# Sequence changes at the interface of a two-helix minibinder

The target was a JAB domain-containing protein from an unclassified member of Candidatus Micrarchaeota.

Target sequence: MVIRIRKRALLSALQGARETHPREFIALFDGEENNGETMLTDLVIPPLAQSTGRSASYVPWFLPATSTGLASFHSHPSASNKPSRGDLLHFGKTQRWHFIARYPYRVEDVAAYDSQGEKAGFEIV

Starting binder sequence: QEEEVTAEDIREVFRQFRRNVMRALREMRENPEKREELIPQLPLIFRIYVRLLVRMIEEAAEEEEQ

Folding the sequences together gives this model.
Amino acid sequence: MVIRIRKRALLSALQGARETHPREFIALFDGEENNGETMLTDLVIPPLAQSTGRSASYVPWFLPATSTGLASFHSHPSASNKPSRGDLLHFGKTQRWHFIARYPYRVEDVAAYDSQGEKAGFEIV
Amino acid sequence: QEEEVTAEDIREVFRQFRRNVMRALREMRENPEKREELIPQLPLIFRIYVRLLVRMIEEAAEEEEQ
């Protein structure tokens, strides 16, 4: 199973994290899934996600009908991109893939996880 | 290797910018009671994409100086 993500979609998410720091930035990635391969192409900013101040684990019921929402994204204002216990409880109930970026939100600060909280690899395209 | 900024990269960023602005505006139209809470999202979307575009221009300039 291979995750690919468009460079500008990922950079958009990281910029969102910087603009909202030290609050968590919450978003989704759209894309396609074909033959076990996932391609994430667009950042989706759910309309109400930032207004609550809540963690990304609260976001999934906001998914627009016209969006695939294949992966979640949220930021940690700390130096850790490991999922919290709250993150793990919601990973199994929402998207297939979950991206977390830690401060200061560089590309190397991003980690991806499957729905079980196991680290997944991804390729920037 | 895809580190060079292209016209297609810029068009892609504008396309995503437009989509997110329109999504927010549609939500405000469909949920008038939530407009106050949704309005601050527009400046955030603008800051994200304007700063991304500025950074792309800066990266292109640095590459030419190499």

Every structure and every binding outcome below was computed, and none was measured.

## The loop and the second helix

The first round tested L to F at position 38 of the binder. With phenylalanine there, the binder was expected to bind the target no differently, so the baseline stood. L38, at the start of helix 2, had packed against the target's P47 and L48. F38 kept P47 but lost L48, and the binder's K34 also came away from L48. One nonpolar side chain had replaced another, which may be why so little changed.

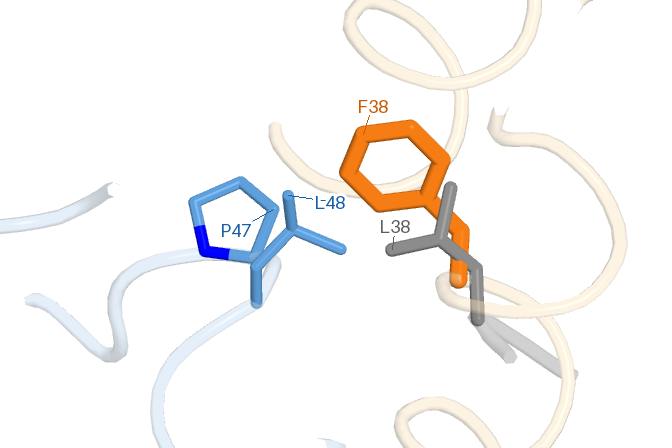
L38F, with the old side chain in gray, the new one in orange and target residues P47 and L48 in blue. Only one of the repeated predictions is pictured each time, with dashes for its possible hydrogen bonds; the text goes by what most predictions agree on, which may be fewer bonds.

The next round combined K to F at position 34, L to H at position 44 and R to Y at position 47. The takeaway was that predicted binding deteriorated severely, and the baseline was kept. In the baseline, K34 in the loop lay against the target's L48, L44 packed on E19, T20 and Q50, and R47 formed a salt bridge with E19. The variant gave no bound model reliable enough to show new contacts. Losing the positive charge opposite E19 probably contributed, but the three mutations could not be separated.

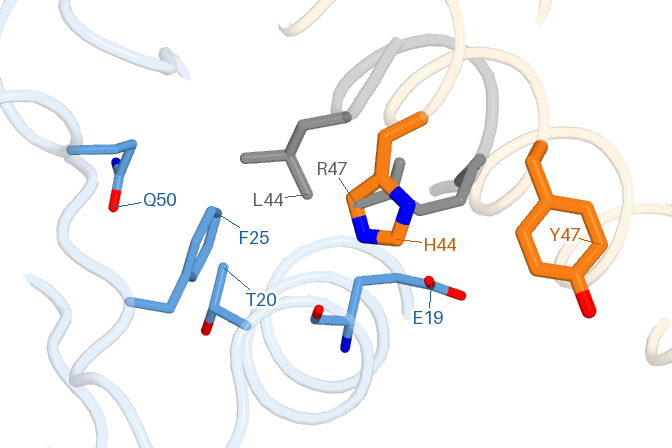
L44H and R47Y laid onto the earlier design's pose, with target residues E19, T20, F25 and Q50.

N to Q at position 31 and L to V at position 52 followed. Taken as a pair, they appeared to favor binding in the prediction, and both were carried into the baseline. N31, in the loop, had no steady partner, and Q31 only grazed the target's F62. On helix 2, L52 had packed on L11 and S12, whereas V52 packed on S12 and Q15. Salt bridges from the binder's D9 to R8 and from R19 to D30 were lost, so the contacts did not explain the gain.

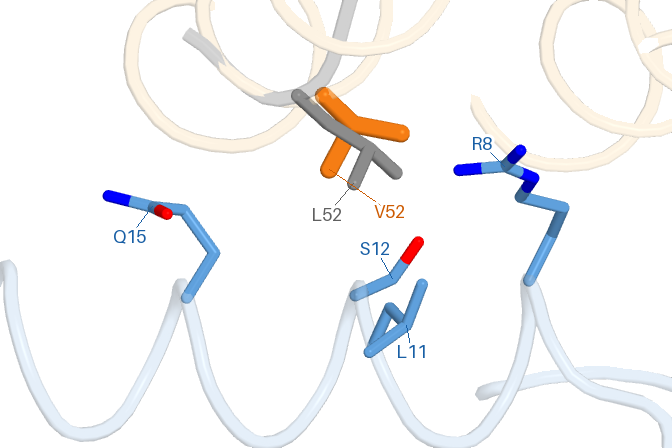
L52V, with target residues R8, L11, S12 and Q15.

## Charged positions on both helices

This round paired E to K at position 12 with R to Y at position 51. The double change was predicted to hurt binding, and the baseline was retained. E12, on helix 1, had formed a salt bridge with the target's R6, while K12 had no steady contact. On helix 2, R51 had packed on Q15 and bridged to E19; Y51 kept only Q15. The binder also shifted in its modelled pose. Both mutations removed a charge that had faced its opposite, a plausible cause, though their shares remained unknown.

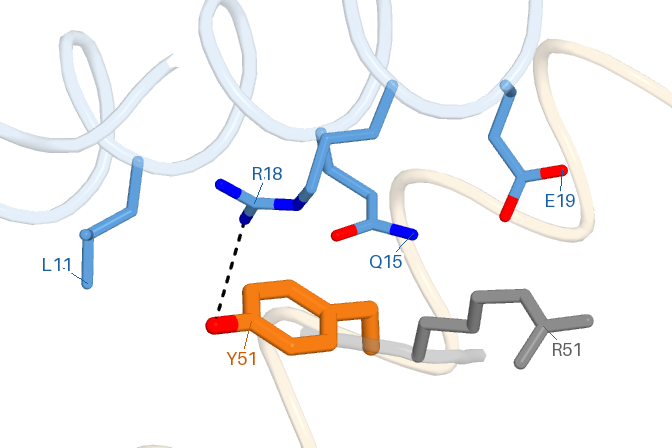
R51Y, with target residues L11, Q15, R18 and E19.

R to Y at position 19 was then tried with Y to H at position 49. On this target the pair was a probable impairment, and a large one, so neither was adopted. R19, on helix 1, had formed a salt bridge with D42; Y19 instead hydrogen-bonded to D30. On helix 2, Y49 had packed on S12, whereas H49 merely brushed S12 and I45. A regained salt bridge between the binder's D9 and the target's R8 did not rescue the design. The lost charge pairing with D42 may have mattered, but the round did not isolate it.

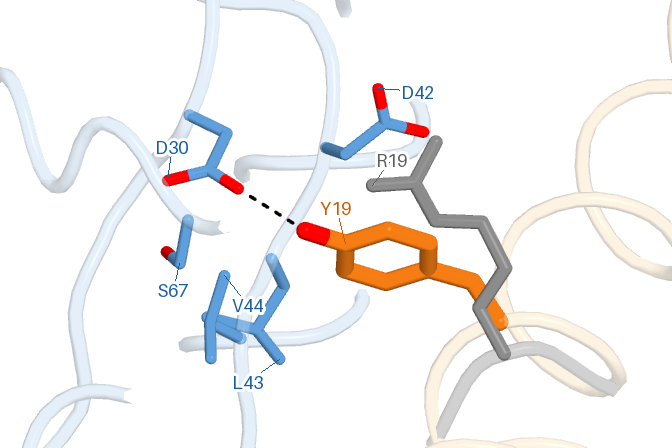
R19Y, with target residues D30, D42, L43, V44 and S67.

## The later turns of helix 1

E to H at position 27 was tested alone. Given this histidine, the binder would likely bind about as well as before, and the baseline was unchanged. E27 had rested against the target's P47 and F62. H27 held both and added L48, yet this brought no predicted benefit. The new side chain was still bulky and polar beside largely nonpolar neighbors, which may have offset the extra contact.

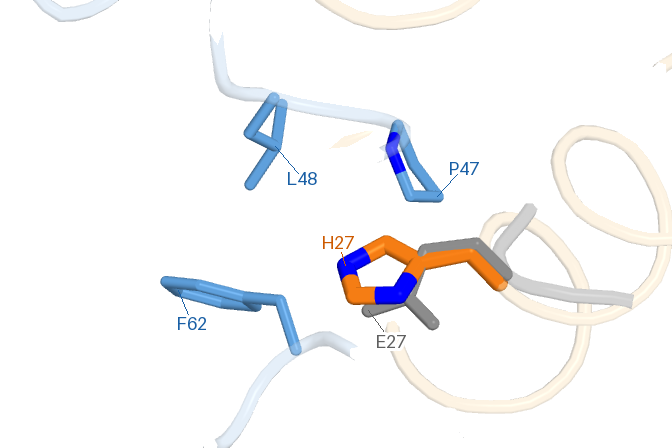
E27H, with target residues P47, L48 and F62.

The same position was then changed from E to A. The takeaway for E27A was improved binding in the prediction, and alanine entered the baseline. A27 still packed on P47 but gave up F62, while the binder's D9 regained its salt bridge with R8. Since histidine had brought no gain, a small, nonpolar side chain seemed to suit this spot better than simply removing the negative charge.

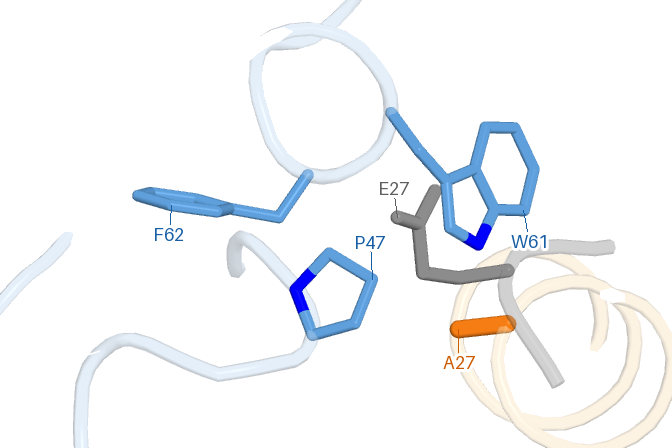
E27A, with target residues P47, W61 and F62.

N to Y at position 20 came next, also alone. Taken on its own, it appeared to disfavor binding strongly in the prediction, and N20 stayed. The asparagine side chain had hydrogen-bonded to the target's backbone at L43 and I45 while packing on I45. Y20 kept the packing but lost both hydrogen bonds. New hydrogen bonds from the binder's E37 and Q41 to S51 did not compensate. The likeliest reason was that tyrosine was too large to replace asparagine's compact polar group.

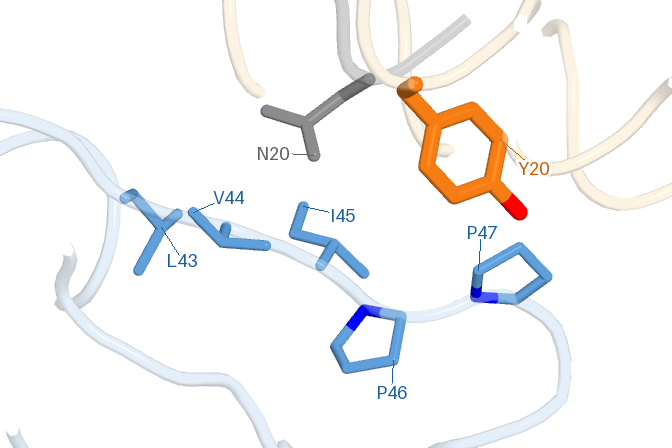
N20Y, with target residues L43, V44, I45, P46 and P47.

R to L at position 23 was another single mutation. It was predicted to be neutral for binding, and the baseline kept its arginine. R23 had packed on V44, whereas L23 turned to F62 and L63. Elsewhere, R19 gained a salt bridge with D30 as D9 lost its bridge to R8. The nonpolar leucine probably found suitable nonpolar neighbors, offsetting the loss of V44.

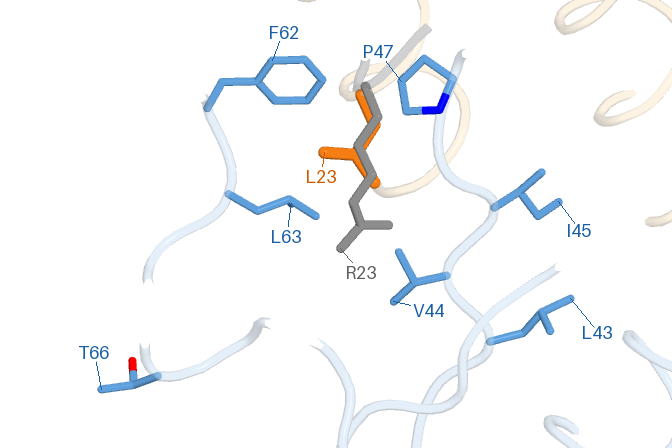
R23L, with target residues L43, V44, I45, P47, F62, L63 and T66.

R to E at position 26 was joined by E to K at position 59, near the end of helix 2. On this target the pair was a probable wash, and neither was kept. Position 26 had no steady target contact before or after. E59 had only grazed K7 and R8, and K59 placed a positive charge near the positive K7. That should be unfavorable, but the original contact was slight, which may explain why no penalty appeared.

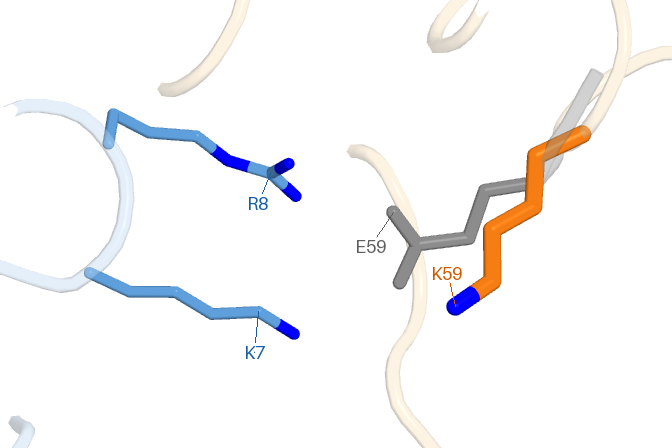
E59K, with target residues K7 and R8.

## The face of helix 1 toward R8 and D42

Three helix 1 mutations were made together: E to V at position 4, D to H at position 9 and Q to M at position 16. With all three, the binder would likely bind the target better, and they became part of the baseline. E4 had only touched R8, and V4 had no steady contact. D9's salt bridge with R8 gave way to a hydrogen bond and packing from H9. Q16 had hydrogen-bonded to D42 and packed on it; M16 instead packed on R8, A9, D42 and L43. The binder's R15 also gained a salt bridge with D42. Methionine's broader packing may have helped, but no single mutation could be credited.

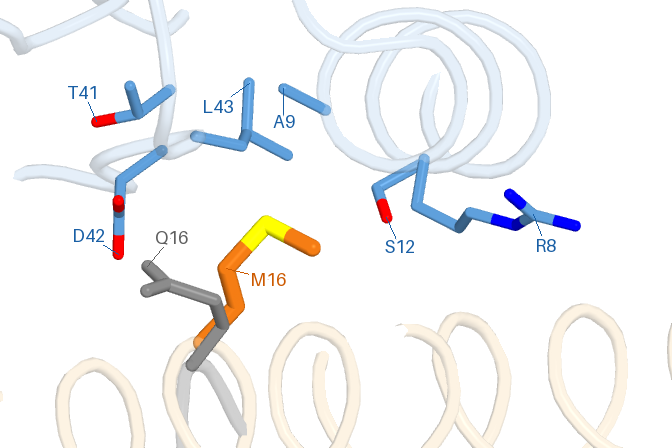
Q16M, with target residues R8, A9, S12, T41, D42 and L43.

The following round set R to I at position 23 beside R to Y at position 51. The takeaway was that binding held steady in the prediction, and the baseline was left alone. R23 had packed on V44 and P47; I23 packed on P47 and P64. Y51 again kept Q15 and lost the salt bridge with E19. As R51Y carried no visible penalty here, E12K became the likelier source of the earlier loss in which both took part, although the surrounding sequence had since changed.

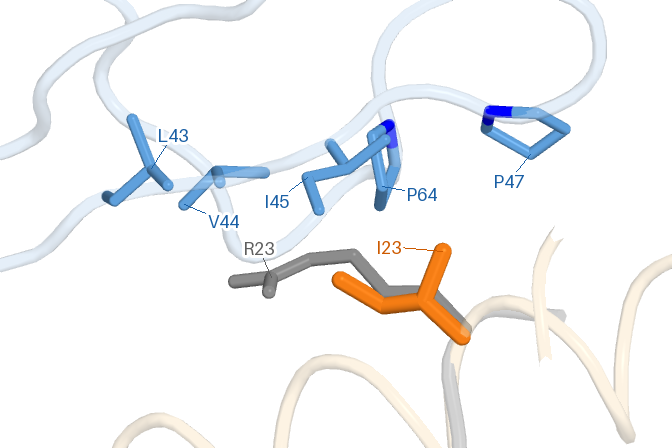
R23I, with target residues L43, V44, I45, P47 and P64.

## The middle and end of helix 2

I to E at position 48, V to F at position 52 and R to N at position 55 were introduced together. Taken as a set, they appeared to disfavor binding strongly in the prediction, so the baseline was preserved. I48 had packed on the target's S12, Q15, G16 and F25, V52 on Q15, and R55 had hydrogen-bonded to Q15 despite lying near the like-charged R18. No dependable bound model emerged for the variant. A negative charge in place of I48 was a likely problem, but the others could have contributed.

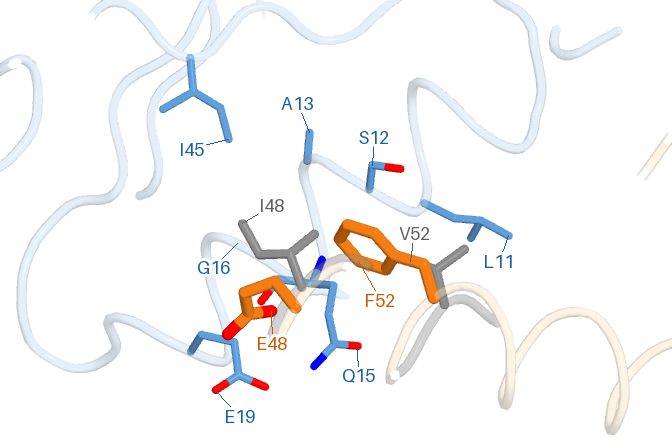
I48E and V52F laid onto the earlier design's pose, with target residues L11, S12, A13, Q15, G16, E19 and I45.

Q to D at position 41 was tested alone. The change was predicted to be neutral for binding, and glutamine remained. Q41 had hydrogen-bonded to the target's backbone at I45, P46 and L48; D41 kept only the bond at L48. The binder's K34 also lost its packing on L48. These losses would suggest a cost, so the contacts did not explain the unchanged outcome.

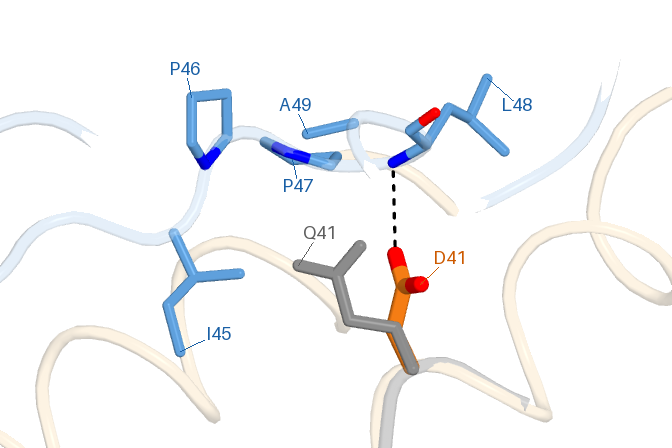
Q41D, with target residues I45, P46, P47, L48 and A49.

I to W at position 48 was then combined with R to K at position 51. On this target the pair was a probable impairment, again a large one, and was set aside. I48 had the same four partners as before, and R51 packed on Q15 and bridged to E19. The variant's bound arrangement could not be modelled with confidence. Because lysine preserved the positive charge at position 51, tryptophan's bulk was the more likely difficulty, though this was not tested separately.

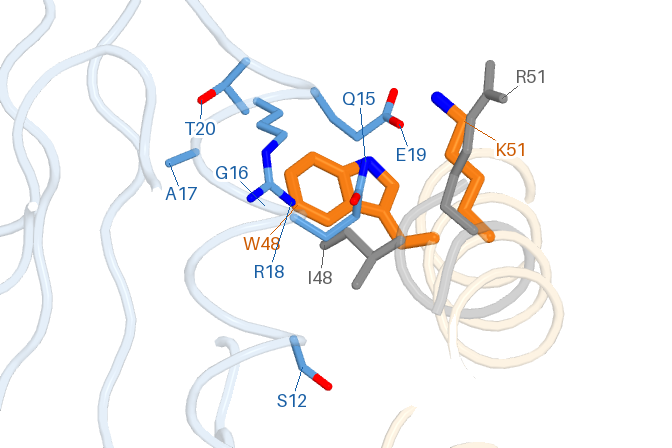
I48W and R51K laid onto the earlier design's pose, with target residues S12, Q15, G16, A17, R18, E19 and T20.

Y to F at position 49 was paired with M to T at position 56. With both, the binder would likely bind the target better, and they joined the baseline. F49 packed on S12 just as Y49 had. M56 had packed on R8, and T56 hydrogen-bonded to it instead. V52 and R55 also gained packing on S12 and L11. Tyrosine's hydroxyl had shown no target partner, so losing it probably cost little, but the source of the gain was not isolated.

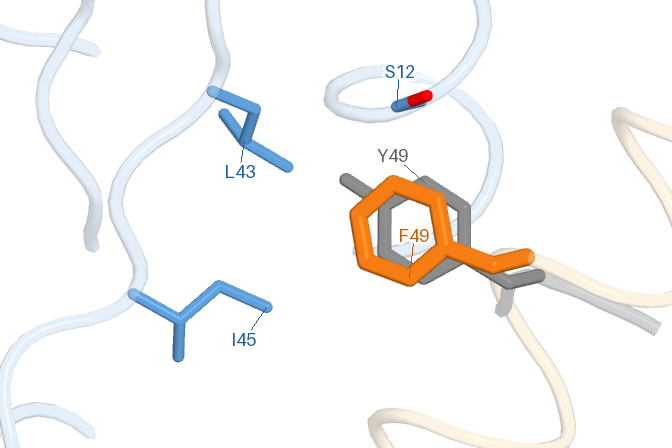
Y49F, with target residues S12, L43 and I45.

R to L at position 23 returned, now with R to Q at position 55. The takeaway was steady binding in the prediction, and the baseline did not change. L23 again left V44, and this time P47, for F62 and L63. R55 had packed on L11 near the like-charged R18, while Q55 only skimmed L11. Relief from that repulsion may have balanced the weaker packing.

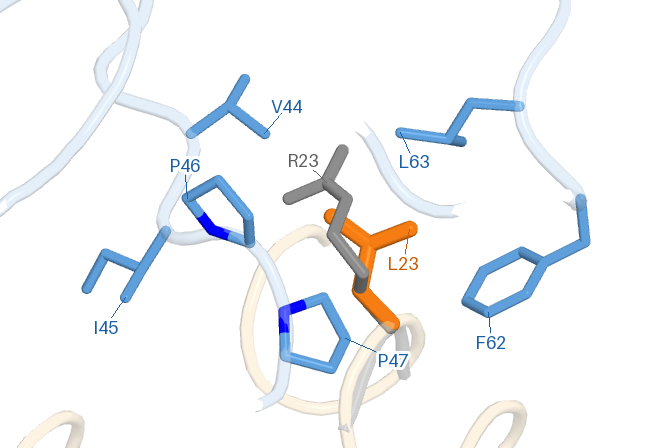
R23L, with target residues V44, I45, P46, P47, F62 and L63.

## The best design

The best design overall was the baseline set by Y49F and M56T. It also carried N31Q, L52V, E27A, E4V, D9H and Q16M, and was predicted to bind far better than the starting binder.

Best binder sequence: QEEVVTAEHIREVFRMFRRNVMRALRAMREQPEKREELIPQLPLIFRIFVRVLVRTIEEAAEEEEQ

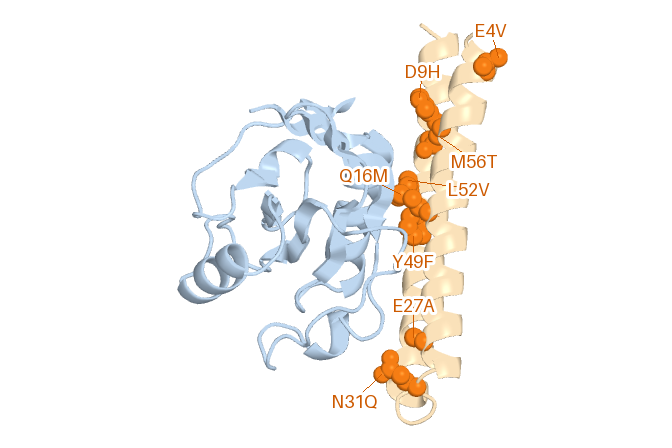
The whole final complex, with the target in pale blue, the binder in pale orange and the side chains that differ from the start as orange spheres.

## What this target wants from a binder

On helix 1, the predictions favored a compact polar side chain at position 20, where asparagine reached the target's backbone at L43 and I45. They also favored a small, nonpolar residue at position 27, beside P47. Arginine at 19, facing D42, and an acid at 12, facing R6, were worth keeping, although both were tested only in company. H9 and M16 belonged to a successful set, so their separate value is unknown. Position 23 accepted arginine, leucine or isoleucine.

On helix 2, isoleucine at 48 filled a site lined by S12, Q15, G16 and F25. Glutamate and tryptophan there both accompanied large predicted losses, so charge and excess bulk are best avoided. Valine at 52 and phenylalanine at 49 appeared in improved designs, again with partners. Arginine at 47 suited E19, but the salt bridge from 51 seemed less essential. Positions 38 and 41 tolerated the single changes tried.

Overall, the predictions favored matching the target's charges, keeping side-chain hydrogen bonds to its backbone, and fitting modest nonpolar groups where space is limited. A new contact alone was no guarantee of a better design.